# A minibinder at the surface of a Streptomyces response regulator

The starting design was a 90-residue minibinder, an N-terminal strand followed by three helices, modelled against a Streptomyces response regulator transcription factor.

Target sequence: MIALLGNDRGISIVGDTPSVATAQRMTSSLRPNIILRSEHSLSQQTIELAEKLAEQSKESNPIHLIVLLSSLNDLDIELLRIDRCIVLDRHMSSAELVAAIRVTAAGYLPVRSDLAGSLARASVRLKGVSGAVGQQVLNLTKRERRVFELMIQGLSNPEIAAALNVAESTVKSHVQGILNKLDLRDRIQAVIYAYEAGLVQQSLQLETQRSPAPC

Starting design: MILIRVERGEGFELSESLRRAVRFGWALIKLYLNLDDDDDDDRRFALMARAFRRRMRAAREAGDEEVYYFLRYQFAILIRIFRRRRRRRR

The binder's strand paired with target strands through backbone hydrogen bonds. Helix 1 ran from the target's Val103 and Tyr108 to the helix bearing Ile188, Val191 and Tyr195, which helix 2 also met. Helix 3 lay across the target's Ile77, Leu88 and Glu96.

All structures and binding effects here are model predictions, and experiments might show otherwise. Each candidate carried substitutions in the binder and was compared with the incumbent, the best design up to that point.

## Helix 1 and the preceding loop

R8Q/L31N/A51I/R84K left predicted binding essentially unchanged. Binder Leu31 had rested against the target's Gly154, Arg187 and Ile188, whereas Asn31 hydrogen-bonded to Arg187 and the Met151 backbone. Gln8 gained a bond to the target's Ala105 backbone, Ile51 stayed on Ile192, and Lys84 gave up the salt bridge to Glu78. Gains and losses may have cancelled.

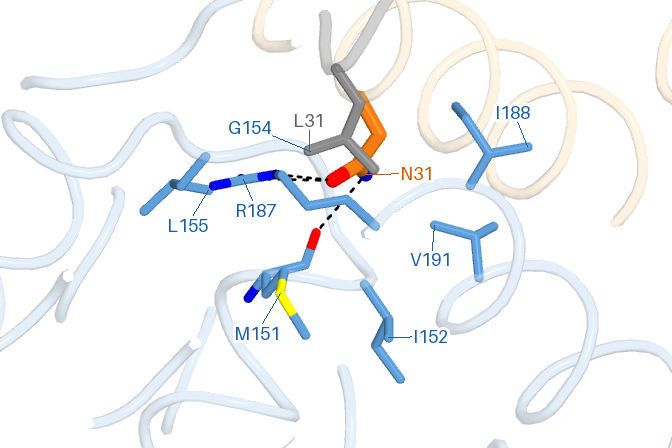
L31N beside the target's Met151, Arg187 and Val191, with the old side chain gray, the new one orange and target residues blue. Throughout, dashed lines are the polar contacts of just the one model drawn; the discussion ignores those that don't recur across predictions.

E7P/F12G/R20Y/W26V also came out level in the prediction. Binder Tyr20 added the target's Val200 to the existing Tyr195 contact. Pro7 lost a backbone bond to target Gly10, Gly12 left Ala105 and Ala106, and Val26 retained only Pro110. The group thus tolerated losing the Phe12 and Trp26 rings.

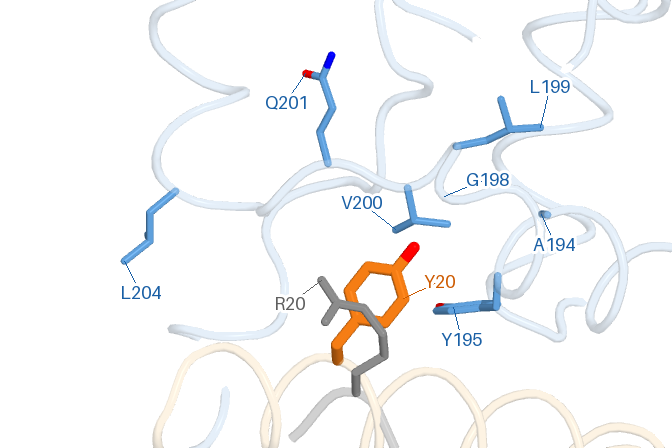
R20Y near the target's Tyr195 and Val200.

L31K was predicted to weaken binding severely. No reliable bound arrangement emerged, so the new contacts were unknown. Since neutral asparagine had been tolerated, the likely difficulty was placing a long, positive side chain between the target's Arg187 and nonpolar Ile188.

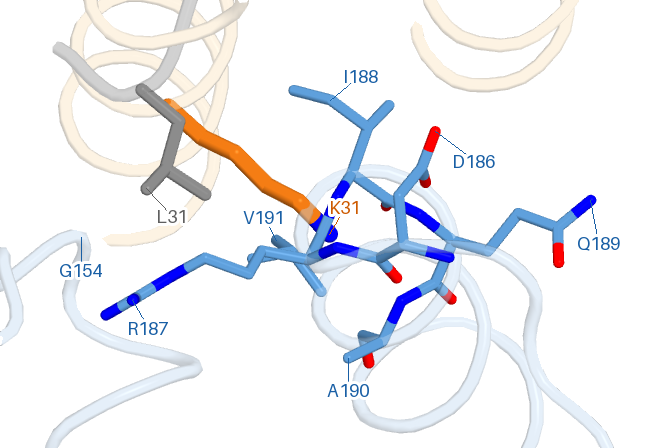
L31K, overlaid on the earlier design's pose, beside the target's Gly154, Arg187 and Ile188.

## The strand and helix 2

I4E/L33A/D40E/Y73R came out far behind in the prediction. Binder Glu4 kept its backbone pairing but placed a carboxylate against the target's Ile11 and Leu36, plausibly a costly burial of charge. Ala33 still bonded to target Arg81, Glu40 lost the Arg185 salt bridge, and Arg73 traded Val87 and Leu88 for salt bridges to Asp89 and Glu96. No single cause was isolated.

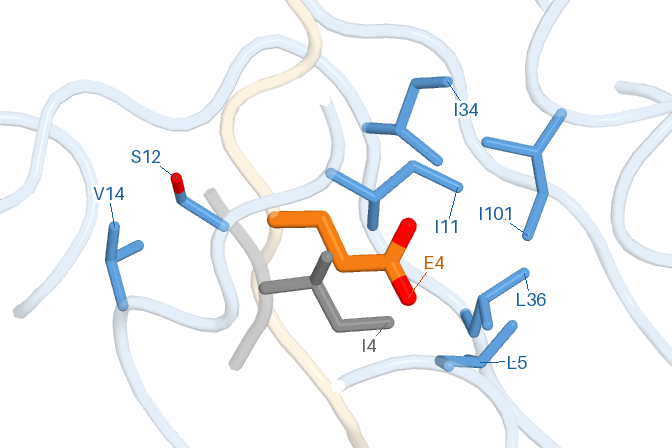
I4E among the target's Ile11, Ile34 and Leu36.

A51P was predicted to impair binding. Proline touched the target's Ile192 just as alanine had, so the contacts offered no explanation. Because the bulkier isoleucine had been tolerated, proline's disruption of helical backbone bonding was a likelier cause than size.

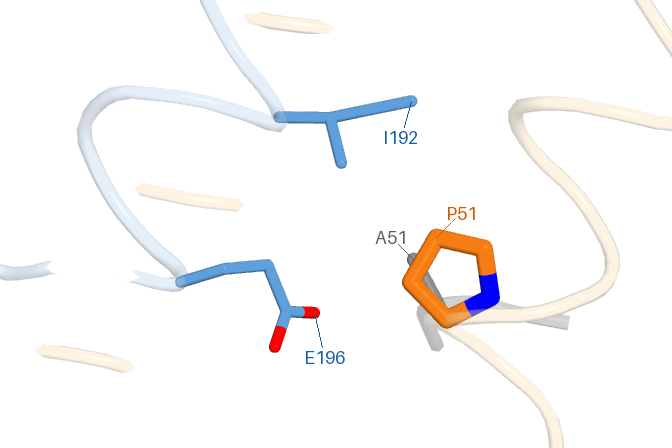
A51P near the target's Ile192 and Glu196.

M48Y underperformed badly in silico. Tyrosine kept methionine's contact with the target's Ile188, but binder Leu14, Ala27 and Lys30 lost contact with target Arg102, Gln153 and Gly154, respectively. The rigid ring may have fitted less well than a flexible chain and disturbed neighboring helix 1.

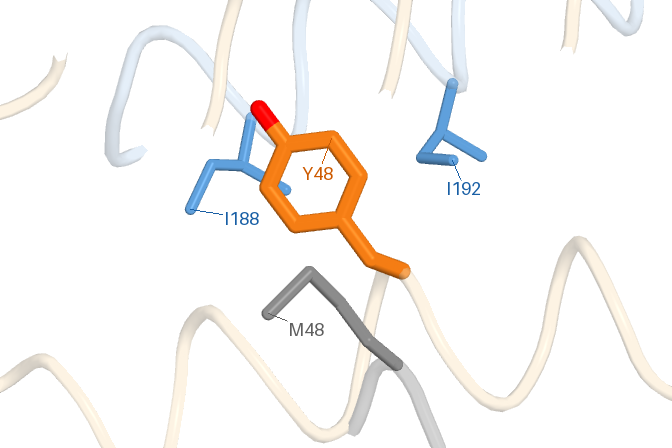
M48Y beside the target's Ile188 and Ile192.

## The strand and its flanking surfaces

L3F/L18I/A27L/Y69Q was predicted to weaken binding greatly. Binder Phe3 reached beyond leucine's partners to the target's Thr17, Ala23 and Ile35, and Leu27 added Gly154. However, Ile18 lost target Val103 and Gln69 lost Glu96. Either crowding or these losses could have contributed, and broader contact did not ensure a better result.

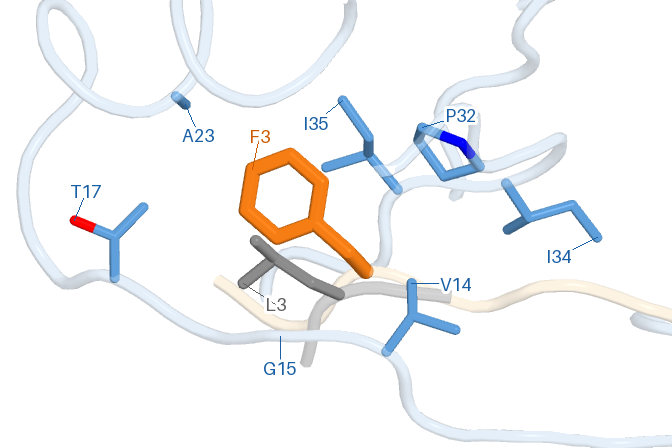
L3F among the target's Gly15, Ala23, Pro32 and Ile35.

I2A/Y32R/R72M/R80N fell far behind in the prediction. Binder Ala2 preserved the backbone pairing but no longer reached the target's Ile13. Arg32 lost a marginal contact with target Ile188, Met72 forfeited the Glu96 salt bridge, and Asn80 remained against Ile77. The cost could not be divided among them.

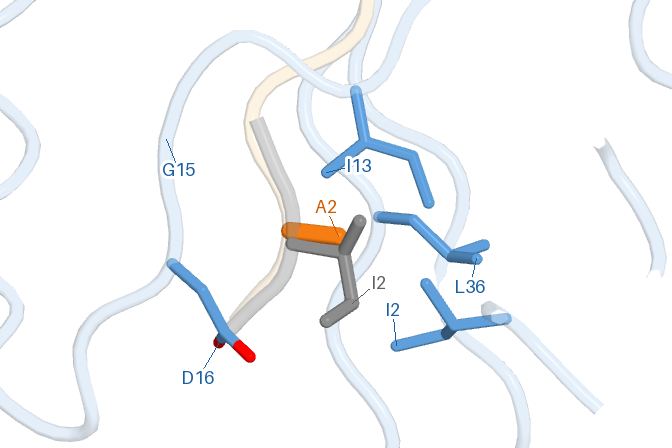
I2A beside the target's Ile2, Ile13 and Leu36.

L3H/W26Y/L31I/R54Y was predicted to impair binding sharply. Binder His3 bonded to the target's Ala23 backbone but brought a polar ring into largely nonpolar surroundings, including Met26 and Pro32. Tyr26 touched only target Tyr108, Ile31 exchanged Arg187 for Val191, and Tyr54 lost the Glu196 salt bridge. Both rings tried at position 3 had accompanied large setbacks, though neither was tested alone.

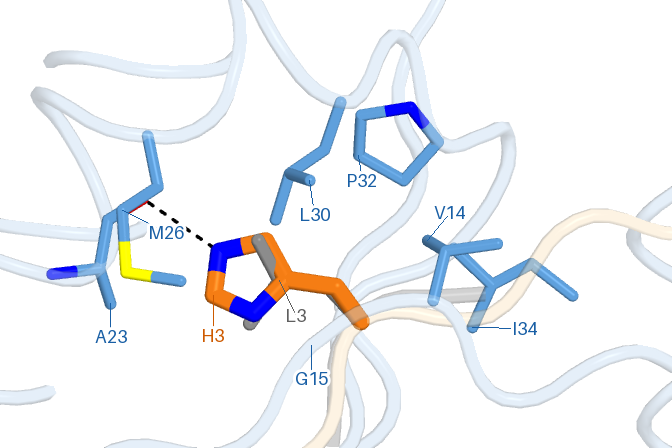
L3H among the target's Ala23, Met26, Leu30 and Pro32.

## Helix 3

R80L was predicted to strengthen binding and became the incumbent. Arginine had contacted the target's Ile77 without forming a salt bridge, while leucine engaged both Ile77 and Leu72. A hydrophobic side chain probably suited this patch better than an unpaired charge. Elsewhere, binder Tyr32 settled against target Ile188, and Phe12 gained a backbone bond to Arg102.

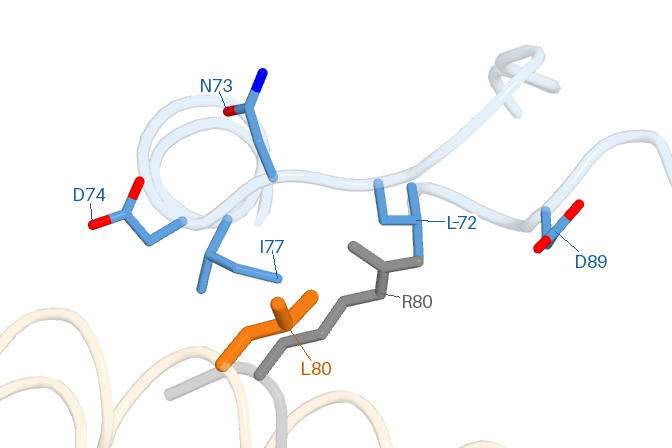
R80L beside the target's Leu72 and Ile77.

## The contact face of helix 1

A27S came out behind in the prediction. Serine bonded to the target's Ile152 backbone and kept Gln153, but lost alanine's contact with Val191. The new bond apparently did not repay the cost of taking a hydroxyl out of water and giving up nonpolar contact.

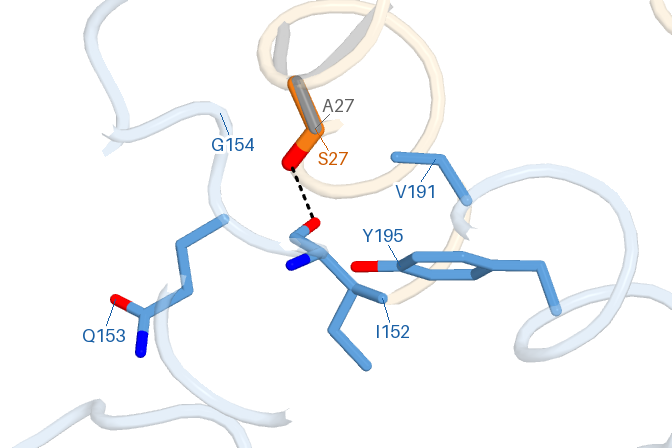
A27S near the target's Ile152, Gln153 and Val191.

L14T/R19H/L28H/L47W was predicted to weaken binding drastically. Binder Leu14 had nestled among the target's Arg102, Val103, Ala106 and Tyr108, but threonine only grazed Arg102. His19 lost target Tyr108, His28 abandoned Ile188, Val191 and Ile192, and Trp47 found no lasting partner. The binder shifted, plausibly because separate hydrophobic anchors were removed together.

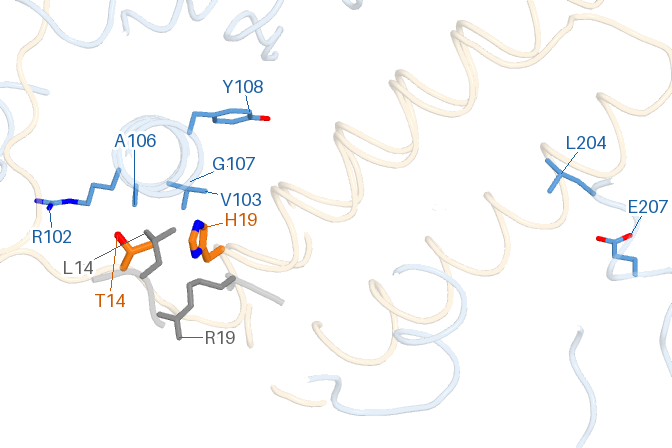
L14T and R19H near the target's Arg102, Val103, Ala106 and Tyr108.

F24Y underperformed by a wide margin in silico. Phenylalanine had lain against the target's Tyr195, whereas tyrosine held no persistent contact, and binder Ala27 lost target Val191. The only chemical addition was a hydroxyl, suggesting a site too tight or too nonpolar to accept it.

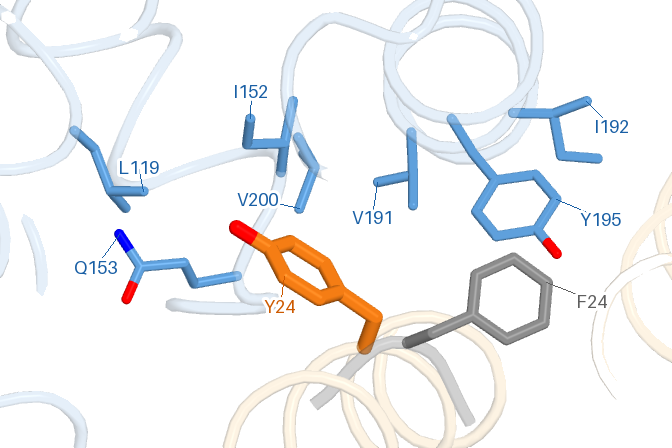
F24Y near the target's Ile152, Val191 and Tyr195.

## The edges of the interface

I2R/E16P/R23M/A76R was predicted to improve binding and became the incumbent, with R80L retained. Binder Arg2 kept isoleucine's contacts and added a salt bridge to the target's Asp16, while previously unengaged position 76 paired with Asp89. Met23 lost a hydrogen bond to target Ser123 but removed a positive charge near Arg112, and lay against Tyr108, Gln153 and Gln202. Pro16 merely brushed target Gln202. Better charge matching was a reasonable explanation, although the credit belonged to the group.

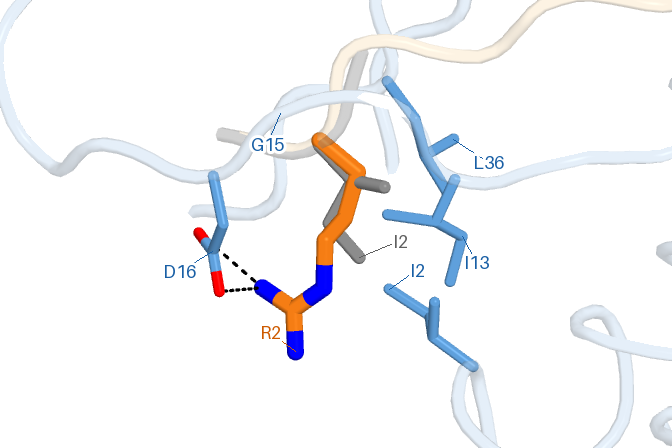
I2R beside the target's Ile2, Ile13 and Asp16.

Y69A made no appreciable difference to predicted binding. Alanine lost the target's Ala95 but still touched Glu96, so the ring appeared to contribute little.

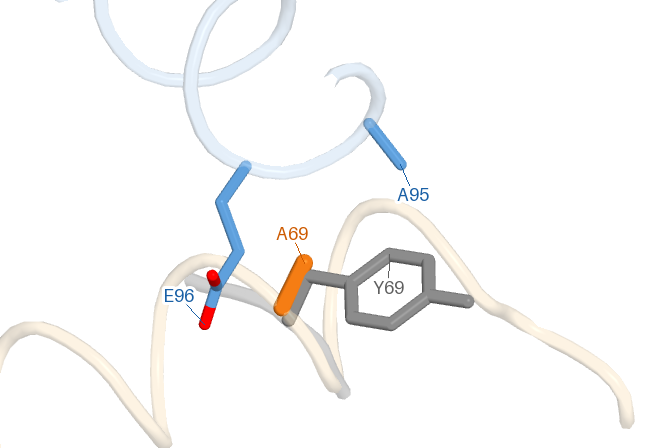
Y69A near the target's Ala95 and Glu96.

R20E/A51V/E66D/Y73I came out far behind in the prediction. Binder Glu20 lost the target's Gln202, Val51 stayed on Ile192, and the shorter Asp66 no longer paired with Arg102. Ile73 gave up tyrosine's bond to the target's Val87 backbone and contact with Leu88, meeting Met92, Glu96 and Ala100 instead. Both replacements of Tyr73 had occurred in much weaker predicted binders, hinting at its value without proving it.

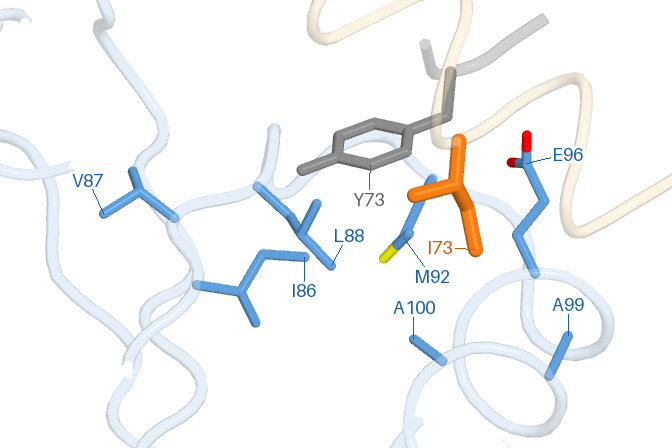
Y73I among the target's Val87, Leu88, Met92 and Ala100.

## The hydrophobic patches and the strand's tip

L18N/L28I/L31I/L80Q performed on a par with the incumbent in silico. Binder Asn18 lost the target's Val103, Ile28 retained Ile188 and Val191, and Ile31 preserved leucine's partners. Gln80 still met target Leu72 and Ile77 and bonded to the Leu72 and Asn73 backbones. Position 80 could apparently accept a neutral polar residue that reached this patch and found hydrogen-bond partners.

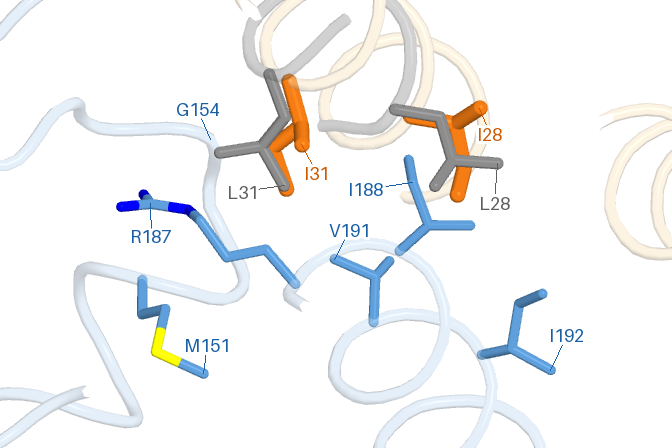
L31I and L28I beside the target's Arg187, Ile188, Val191 and Ile192.

R2Y left predicted binding about the same. Tyrosine lost the salt bridge but still covered the target's Ile2, Ile13 and Asp16 and paired with the Leu36 backbone. Covering this surface therefore seemed sufficient, with the charge dispensable.

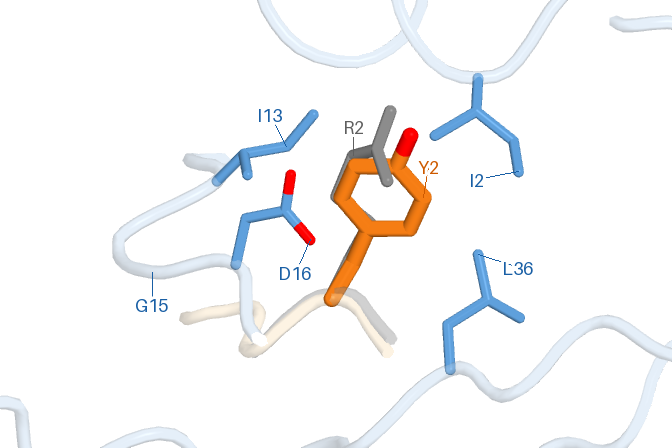
R2Y beside the target's Ile2, Ile13 and Asp16.

## The complete interface

The best design overall carried I2R/E16P/R23M/A76R/R80L. It came out ahead of the starting design in the prediction, with a confidently modelled interface.

Final design: MRLIRVERGEGFELSPSLRRAVMFGWALIKLYLNLDDDDDDDRRFALMARAFRRRMRAAREAGDEEVYYFLRYQFRILILIFRRRRRRRR

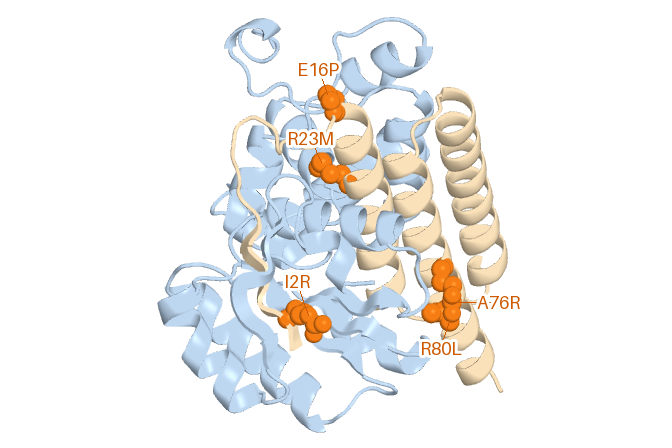
The whole final complex, with the target pale blue, the binder pale orange and side chains that differ from the start as orange spheres.

The predictions favored a paired N-terminal strand and closely fitted nonpolar side chains. Single substitutions gave the clearest guidance: binder Phe24 against target Tyr195, Ala27 against Val191, flexible Met48 against Ile188, and leucine rather than arginine at position 80 against Leu72 and Ile77. Position 31 accepted the uncharged leucine, isoleucine or asparagine. Grouped substitutions more tentatively supported aliphatic residues at binder positions 3, 4, 14 and 28, and tyrosine at 73.

At the edges, the predictions favored binder Met23 near target Arg112 and Arg76 opposite Asp89, as part of a group. Position 2 accepted arginine or tyrosine, and position 69 needed no ring. They argued against lysine at 31, hydroxyl groups at 24 and 27, tyrosine at 48 and proline at 51.